Mutating a minibinder against a JAB domain-containing protein

The target was a JAB domain-containing protein from Paenibacillaceae.

Target sequence: MPSPTSYTAVITSEAIQKLKLLCHQELPREACGLIACRIDDSERVASAILPMNNTHPEPEHHFKFDPAEWVRTLFHLSQSRYSLTGFYHSHPSGPPFPSNEDLTHPLWSSSVSVKEPFSGAEGLQMLQMWIVSLADPATTEISVFTSSSNGMRRLVLTEISV

Starting binder sequence: MDELEKMLDKIKEKFDEKGVDPDEVLEDVRKLFEKLRGPDYKIILQLVMKDWDDMTPEEKKEVFKVMLAYLKFLIKQKKEREEREKEEQ

Predicted starting complex, target first:
């Protein structure tokens, strides 16, 4: 029986509202950041949204994390007993699907390249890409993807109450 | 004796030396992260190594400072866990 968590991305209502707000606040720039769950949460429900600066020189159409900020943020997650579940970015005017550029992002490419069975349960192999579309000003559409041996897989997004 | 703390101290000394190859220091940092197995250490290393050649010397220095601080935290956390486990036996 397959695990529901391998085909589902689960997020709290508070976290998804924060994610939408943070992405809208960055317009017309692409927003980006990290998504995490509590380290002891066996359900791995996304409950923390950590915004990061988009340091790309053309931030309305691209995003780039600063490596030092990235390490600092992961350090902070560890101190707070959180575990990384994914990363997000927004498409200010595009649909919630990854571009070819998104598929070559270091976080995504690195996860796909870790294909050896020597690792146990790895967060990198299950790292989720969250894409927030702001193309429709009345709604905020979110899609979630993970990598697999056959490329990417779209996950079913489920919102829960605490 | 704290072998991990000695490894960290050697990395700090190497980082401050003039003429040291930054790639060698990064490799020493990688080895220490692997020994500590902190949360998400693999993703930290993968991100840093992917961007490393595109970084300026100032960017590399800042990344090292943060990585060293994180390693120090992980060593402290490991020692505290080991002391608690010893007292529970």
């Amino acid at each position: 029986m397959p695990s529901p968590t391998s085909y589902t991305a689960v997020i709290t209502s508070e976290a998804i509202q924060k994610l939408k707000l943070l992405c809208h606040q960055e317009l017309p720039r692409e927003a980006c950041g990290l998504i995490a769950c509590r380290i002891d949460d066996s359900e791995r429900v996304a409950s923390a949204i950590l915004p990061m600066n988009n340091t790309h020189p053309e931030p309305e159409h691209h995003f780039k994390f600063d490596p030092a900020e990235w390490v600092r943020t992961l350090f902070h997650l560890s101190q707070s007993r959180y575990s990384l579940t994914g990363f997000y970015h927004s498409h200010p005017s595009g649909p919630p699907f990854p571009s070819n550029e998104d598929l070559t992002h270091p976080l995504w490419s690195s996860s796909v390249s870790v294909k050896e069975p020597f690792s146990g349960a790895e967060g990198l192999q299950m790292l989720q890409m969250w894409i927030v579309s702001l193309a429709d000003p009345a709604t905020t559409e979110i899609s979630v993807f993970t990598s697999s041996s056959n490329g990417m897989r779209r996950l079913v997004l489920t919102e829960i109450s605490v | 004796m704290d072998e991990l703390e000695k490894m960290l101290d050697k990395i700090k000394e190497k980082f401050d030396e003039k003429g040291v190859d930054p790639d060698e220091v990064l490799e020493d940092v990688r080895k220490l992260f692997e020994k500590l197995r902190g949360p998400d250490y693999k993703i930290i290393l993968q991100l840093v190594m992917k961007d490393w050649d595109d970084m300026t010397p100032e960017e590399k220095k800042e990344v090292f400072k943060v990585m060293l601080a994180y390693l120090k935290f992980l060593i402290k956390q490991k020692k505290e866990r080991e002391e608690r486990e010893k007292e529970e036996q």

The effects of the mutations, like the structures themselves, were inferred by computation rather than measured.

We began with two binder mutations, serine in place of Asp51 and glutamate in place of Val63, and the pair ranked far worse than the starting design. In that parent, Asp51 formed a salt bridge with the target's Lys64, Val63 lay against its Ala68, and both touched its Pro67. The variant had no reliable pose, and this step could not apportion the blame.

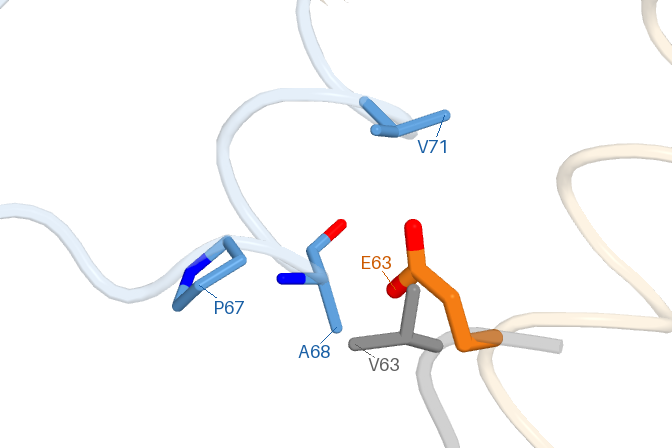
Glutamate in place of binder Val63, with the old side chain gray, the new one orange, and target Pro67, Ala68 and Val71 blue. These views use one predicted model apiece and draw its polar contacts as dashes; a bond that most other predictions lack is treated as absent in the text.

Next came asparagine in place of both Asp40 and Gln46, in the binder's third helix. This was predicted to be tolerated, ranking about level with the parent. Position 40 traded contact with target Leu74 for a hydrogen bond to Ser78, while position 46 lost a faint touch on target Ser110. Neither original contact seemed essential, and the parent stayed.

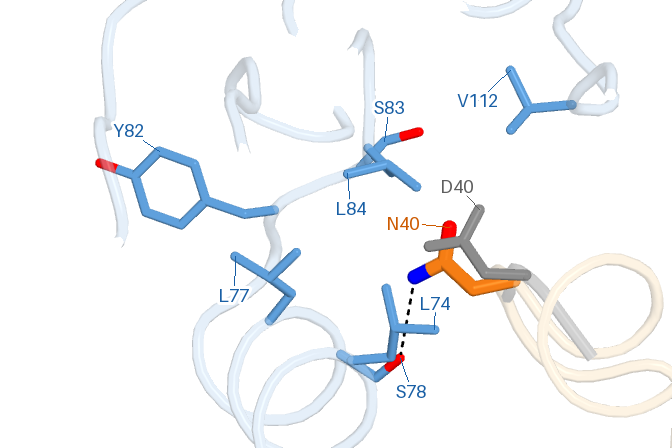
Asparagine in place of binder Asp40, near target Leu74, Ser78 and Leu84.

Tryptophan in place of Met67, in the fourth helix, ranked worse. The methionine had only grazed the target's Val71, yet the variant could not be placed with confidence. So small a contact hardly explained the loss, though a large, rigid ring may have fitted poorly where a flexible chain had been.

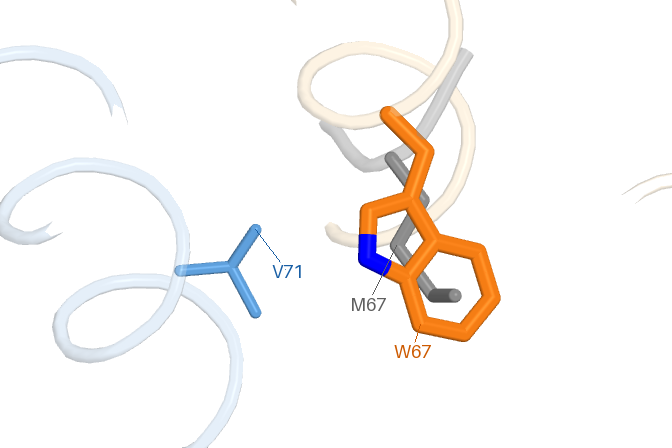
Tryptophan in place of binder Met67, beside target Val71.

Aspartate in place of Leu47 was predicted to be severely damaging. From the third helix, the leucine had rested on the target's Trp70 and Leu107, and no dependable pose remained after the mutation. Burying a carboxylate against such oily side chains would strip away its water and offer little in return, which was the likely problem.

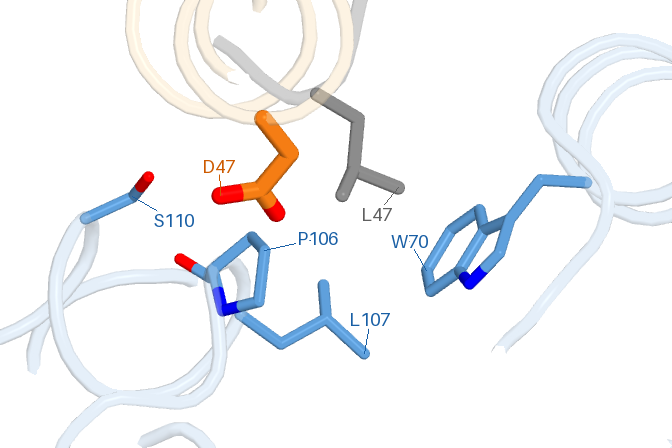
Aspartate in place of binder Leu47, overlaid on the parent's pose with target Trp70, Pro106, Leu107 and Ser110.

The fifth step put glutamate in place of Val63 on its own, and it ranked far worse. Valine's snug contact with target Pro67 and Ala68 gave way to an uncertain pose. This mutation was therefore enough to cause a loss like that of the first step, and the effect of serine at binder position 51 remained unknown.

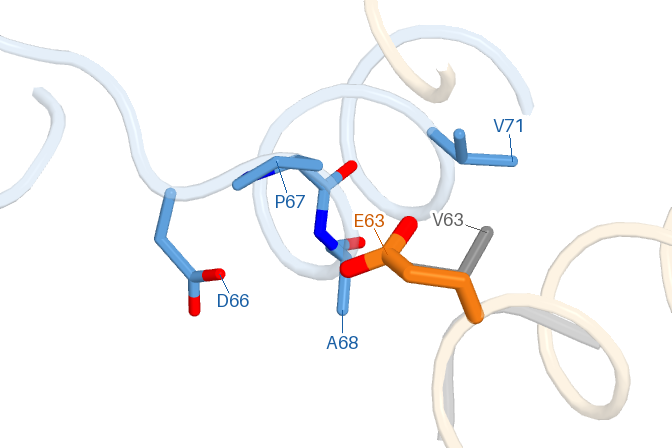
Glutamate in place of binder Val63, overlaid on the parent's pose with target Asp66, Pro67, Ala68 and Val71.

With histidine in place of Val63, the design also ranked far worse. Again there was no trustworthy pose. Histidine is usually uncharged, so negative charge was probably not the whole difficulty. The small nonpolar surface of target Pro67 and Ala68 seemed to suit a polar ring no better.

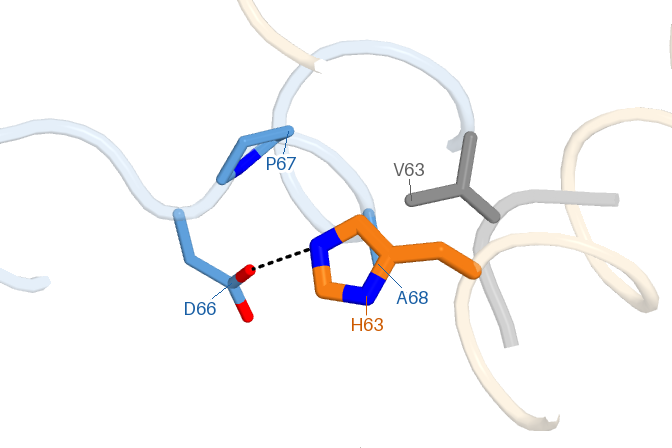
Histidine in place of binder Val63, near target Asp66, Pro67 and Ala68.

Lysine in place of Met67 was predicted to be strongly damaging. It left the binder's position unresolved, although only a light contact with target Val71 had been at stake. Lysine is long and flexible like methionine but ends in a charge, which suggested that the site needed nonpolar character as well as a suitable shape.

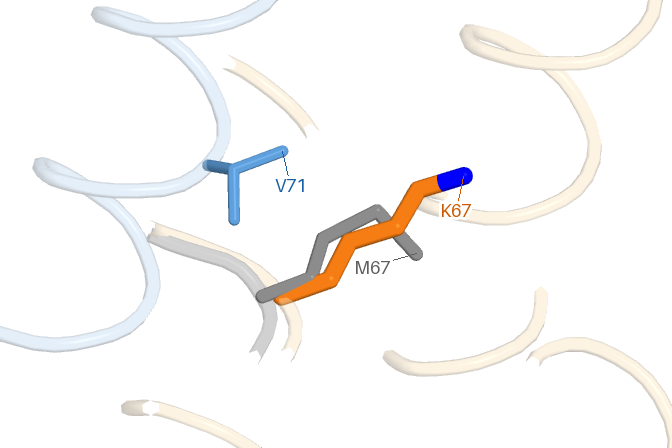
Lysine in place of binder Met67, beside target Val71.

Serine in place of Val63 ranked far below the parent. It too gave no reliable pose against target Pro67 and Ala68, and serine is too small for crowding to be a likely cause. Glutamate, histidine and serine all lacked what valine offered, a compact, wholly hydrophobic side chain.

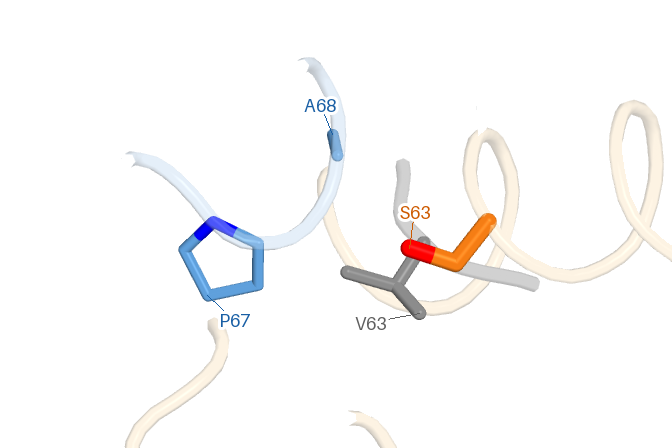
Serine in place of binder Val63, facing target Pro67 and Ala68.

Leucine in place of Asp40 was predicted to be tolerated, with no real change in rank. It kept the contact with target Leu74 and reached Leu84, while binder Leu47 picked up target Pro106. The extra hydrophobic contact brought no evident benefit, so position 40 looked permissive. The starting design remained the parent.

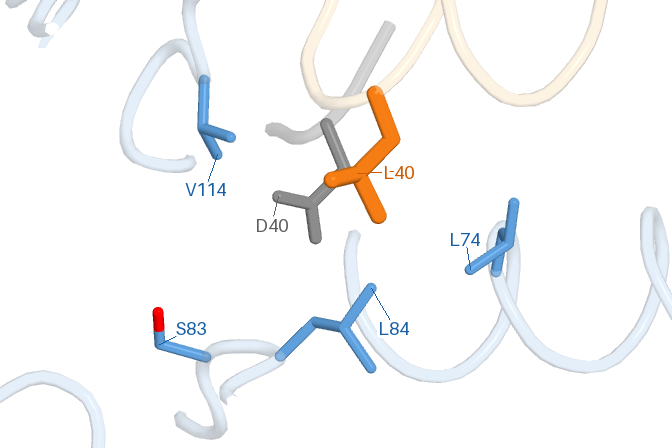
Leucine in place of binder Asp40, near target Leu74 and Leu84.

The tenth step combined phenylalanine in place of Ile43 with lysine in place of Val66, and ranked far worse. Ile43 had nestled against target Trp70, Leu107 and Leu127, and Val66 against target Val71 and Arg72. The variant's pose was uncertain. The ring might have crowded its site, or the lysine might have been repelled by Arg72, but the two effects could not be separated.

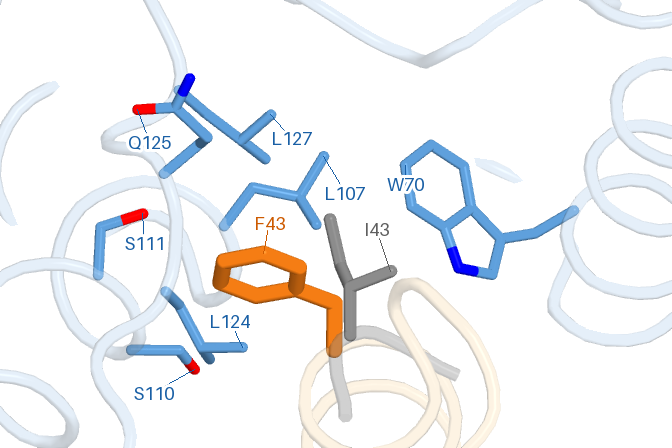
Phenylalanine in place of binder Ile43, among target Trp70, Leu107 and Leu127.

Tryptophan in place of Glu62, in the fourth helix, was predicted to be highly damaging. The glutamate had formed a salt bridge with the target's Arg72, whereas the tryptophan variant had no convincing pose. The lost charge pair and the added bulk were both possible causes.

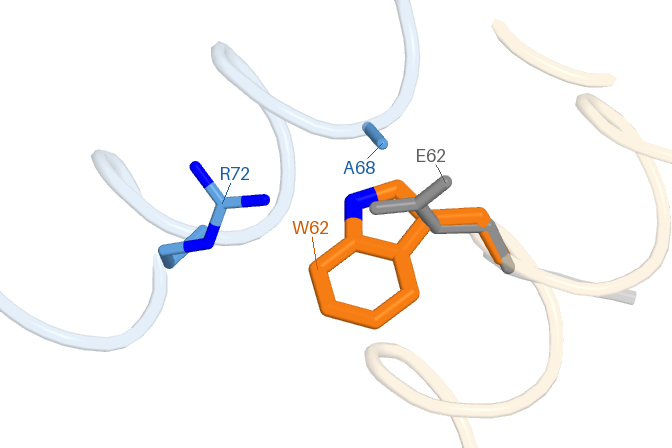
Tryptophan in place of binder Glu62, near target Ala68 and Arg72.

Lysine in place of Glu62 ranked better, and this design became the parent. The salt bridge to target Arg72 vanished here too, so its loss alone was unlikely to explain the tryptophan result. Lysine merely brushed target Ala68, but the binder shifted. Its Glu59 met target Pro67 and its Met67 met Phe75, while its Asp40 left target Leu74 and its Ile43 left Trp70. The gain may have come from this new seating, which a flexible side chain allowed and a bulky ring perhaps did not.

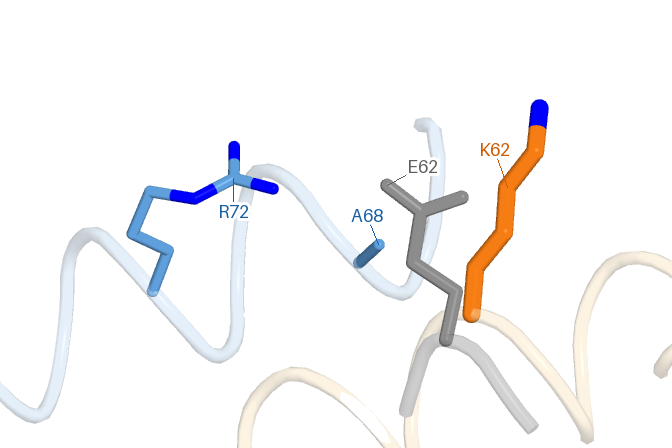
Lysine in place of binder Glu62, near target Ala68 and Arg72.

Alanine in place of Val48, together with glycine in place of Glu59, ranked far worse than the new parent. Val48 had leaned on target Trp70, and Glu59 had paired with target Lys64 and touched Pro67. Neither shorter residue kept a steady contact, and the binder moved, drawing its Ile44 and Met67 off target Phe75. Glycine can also loosen a helix, but either mutation could have been responsible.

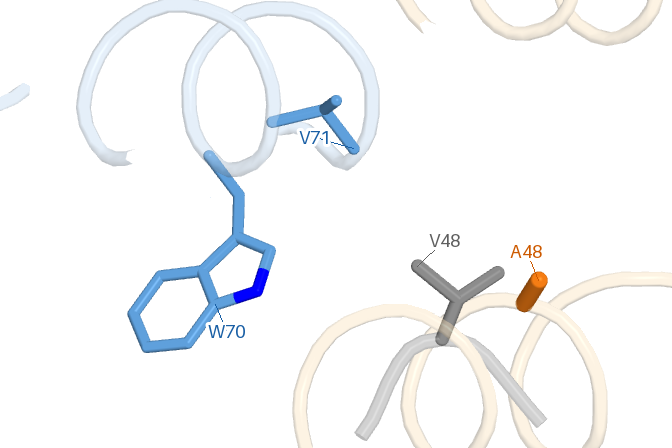
Alanine in place of binder Val48, beside target Trp70 and Val71.

Glycine in place of Met67 was predicted to be very damaging. In this parent the methionine lay against target Phe75, whereas glycine scarcely reached Val71. The pose shifted, and despite some new contacts, binder Leu47 lost target Leu107 and binder Glu59 lost its salt bridge to Lys64. Taken with tryptophan and lysine, this suggested that position 67 needed a pliable nonpolar side chain of moderate size.

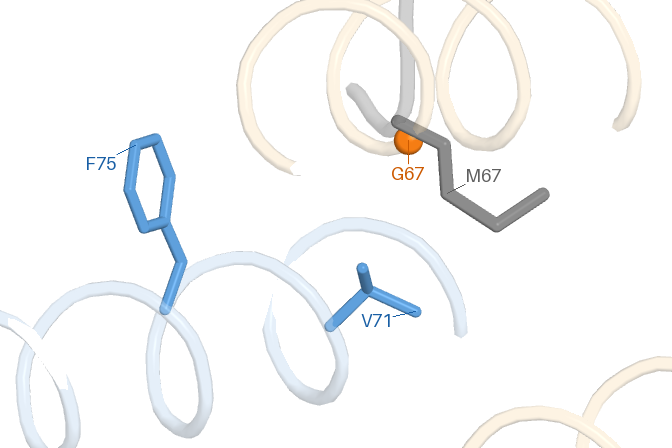
Glycine in place of binder Met67, near target Val71 and Phe75.

The next step paired arginine in place of Asp40 with phenylalanine in place of Tyr70. It was predicted to be advantageous, and both mutations were carried forward. Where the aspartate had no stable contact in the parent, arginine hydrogen-bonded to the target backbone at Leu77, Ser78, Ser80 and Tyr82, a natural role for its several donor groups. Phe70 kept the tyrosine's contacts with target Phe75 and Gln79, and binder Lys50 gained a hydrogen bond to the backbone of target Pro106. This step alone could not say which mutation helped.

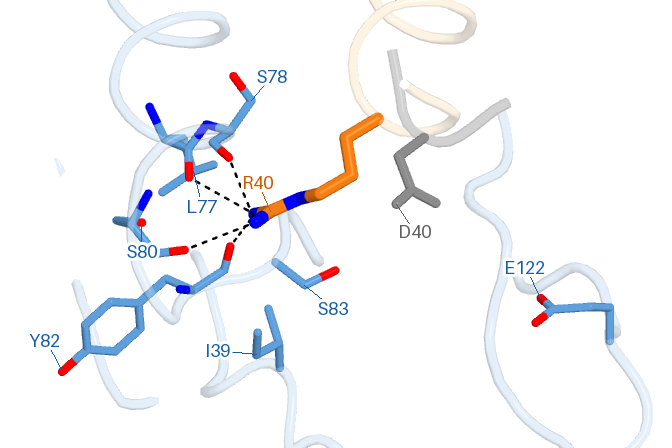
Arginine in place of binder Asp40, near target Leu77, Ser78, Ser80 and Tyr82.

Putting tyrosine back in place of Phe70, with Arg40 retained, ranked worse. The tyrosine stayed on target Phe75 and gained a hydrogen bond to Ser78, but lost the contact with Gln79. Phenylalanine thus mattered in this parent and was kept, perhaps because the hydroxyl's new bond did not repay the cost of removing its water.

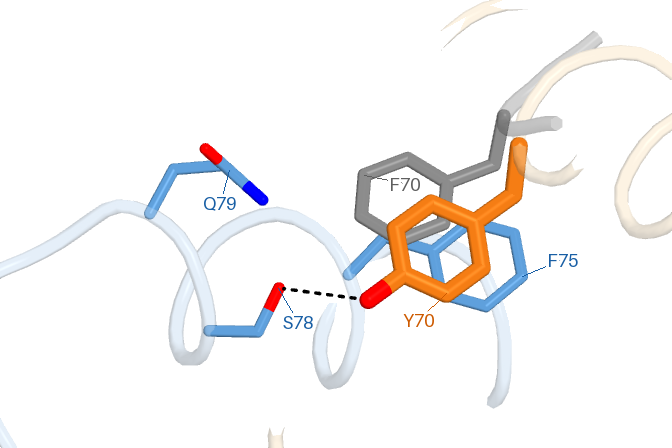
Tyrosine in place of binder Phe70, near target Phe75, Ser78 and Gln79.

Glutamate in place of Val66 ranked far better and gave us a new parent. Valine had touched target Val71, Arg72 and Phe75. Glutamate lay along Ala68, Val71 and Arg72 and formed a salt bridge with that arginine, plausibly a better-placed version of the pairing once made by binder Glu62. The pose shifted as well. Binder Ile43 regained target Trp70, while binder Arg40 moved onto target Ser113 and gave up its hydrogen bonds to Leu77 and Ser78.

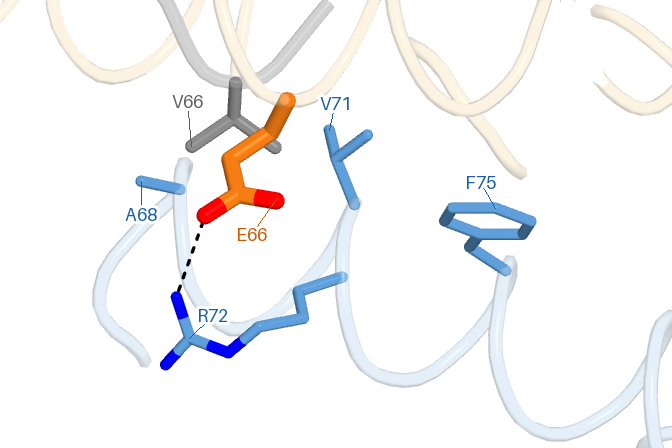
Glutamate in place of binder Val66, among target Ala68, Val71, Arg72 and Phe75.

Methionine in place of Ile44, in the third helix, ranked worse. It preserved the backbone hydrogen bond to target Trp70 and the contact with Leu74, and it added Val71. Nearby, however, binder Ile43 lost its own hydrogen bond to Trp70, and binder Arg40 and Gln46 lost target Ser113 and Leu107, respectively. The longer side chain may have nudged its neighbors out of place, and the mutation was dropped.

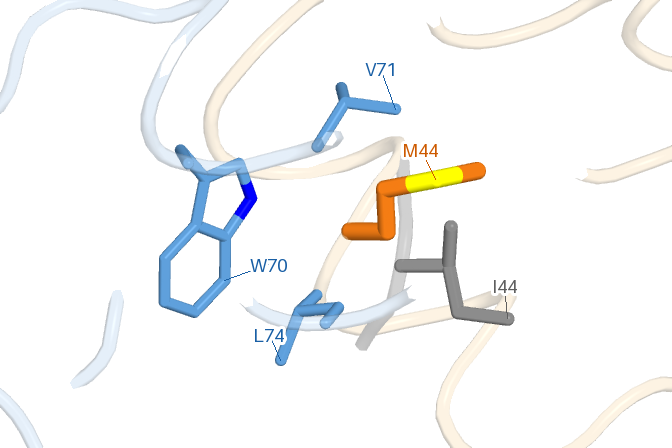
Methionine in place of binder Ile44, beside target Trp70, Val71 and Leu74.

The best design overall was therefore the one from the seventeenth step, carrying Arg40, Lys62, Glu66 and Phe70. It ranked far better than the starting design, and its interface was predicted with confidence.

Final binder sequence: MDELEKMLDKIKEKFDEKGVDPDEVLEDVRKLFEKLRGPRYKIILQLVMKDWDDMTPEEKKKVFKEMLAFLKFLIKQKKEREEREKEEQ

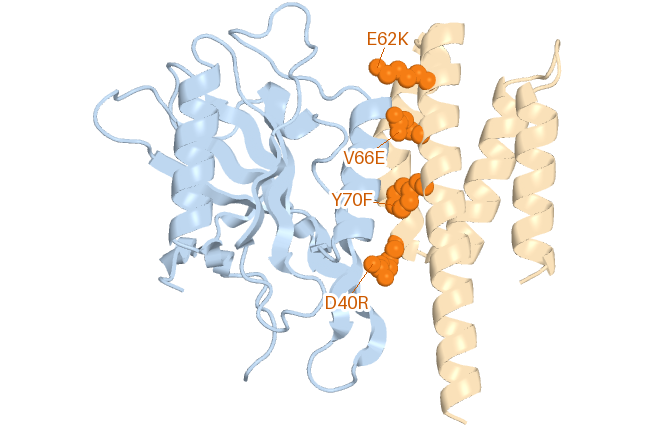
The final complex, with the target pale blue, the binder pale orange and the side chains that differ from the start as orange spheres.

What did this target want from a binder? The predictions favored two helices covering a largely hydrophobic surface. On the binder's third helix, that meant leucine at 47 against target Phe65, Trp70, Pro106 and Leu107, with isoleucines at 43 and 44 by Trp70 and Leu74. On the fourth, it meant a compact valine at 63 against target Pro67 and Ala68, methionine at 67 by Val71, and phenylalanine rather than tyrosine at 70, joining binder Phe73 on target Phe75.

Around that core, the predictions favored glutamate at binder position 66 to pair with target Arg72, in a design that already had lysine at 62. Binder Asp51 retained its salt bridge to target Lys64, though it was never tested alone. Position 40 accepted varied side chains, and arginine's own contribution there remained uncertain.

The changes to avoid, by these predictions, were a negative charge at binder position 47, polar residues at 63, tryptophan at 62, methionine at 44, and bulk, charge or glycine at 67. An added contact was no guarantee of a better rank, and the gains at 62 and 66 both came with a shift in how the whole binder sat.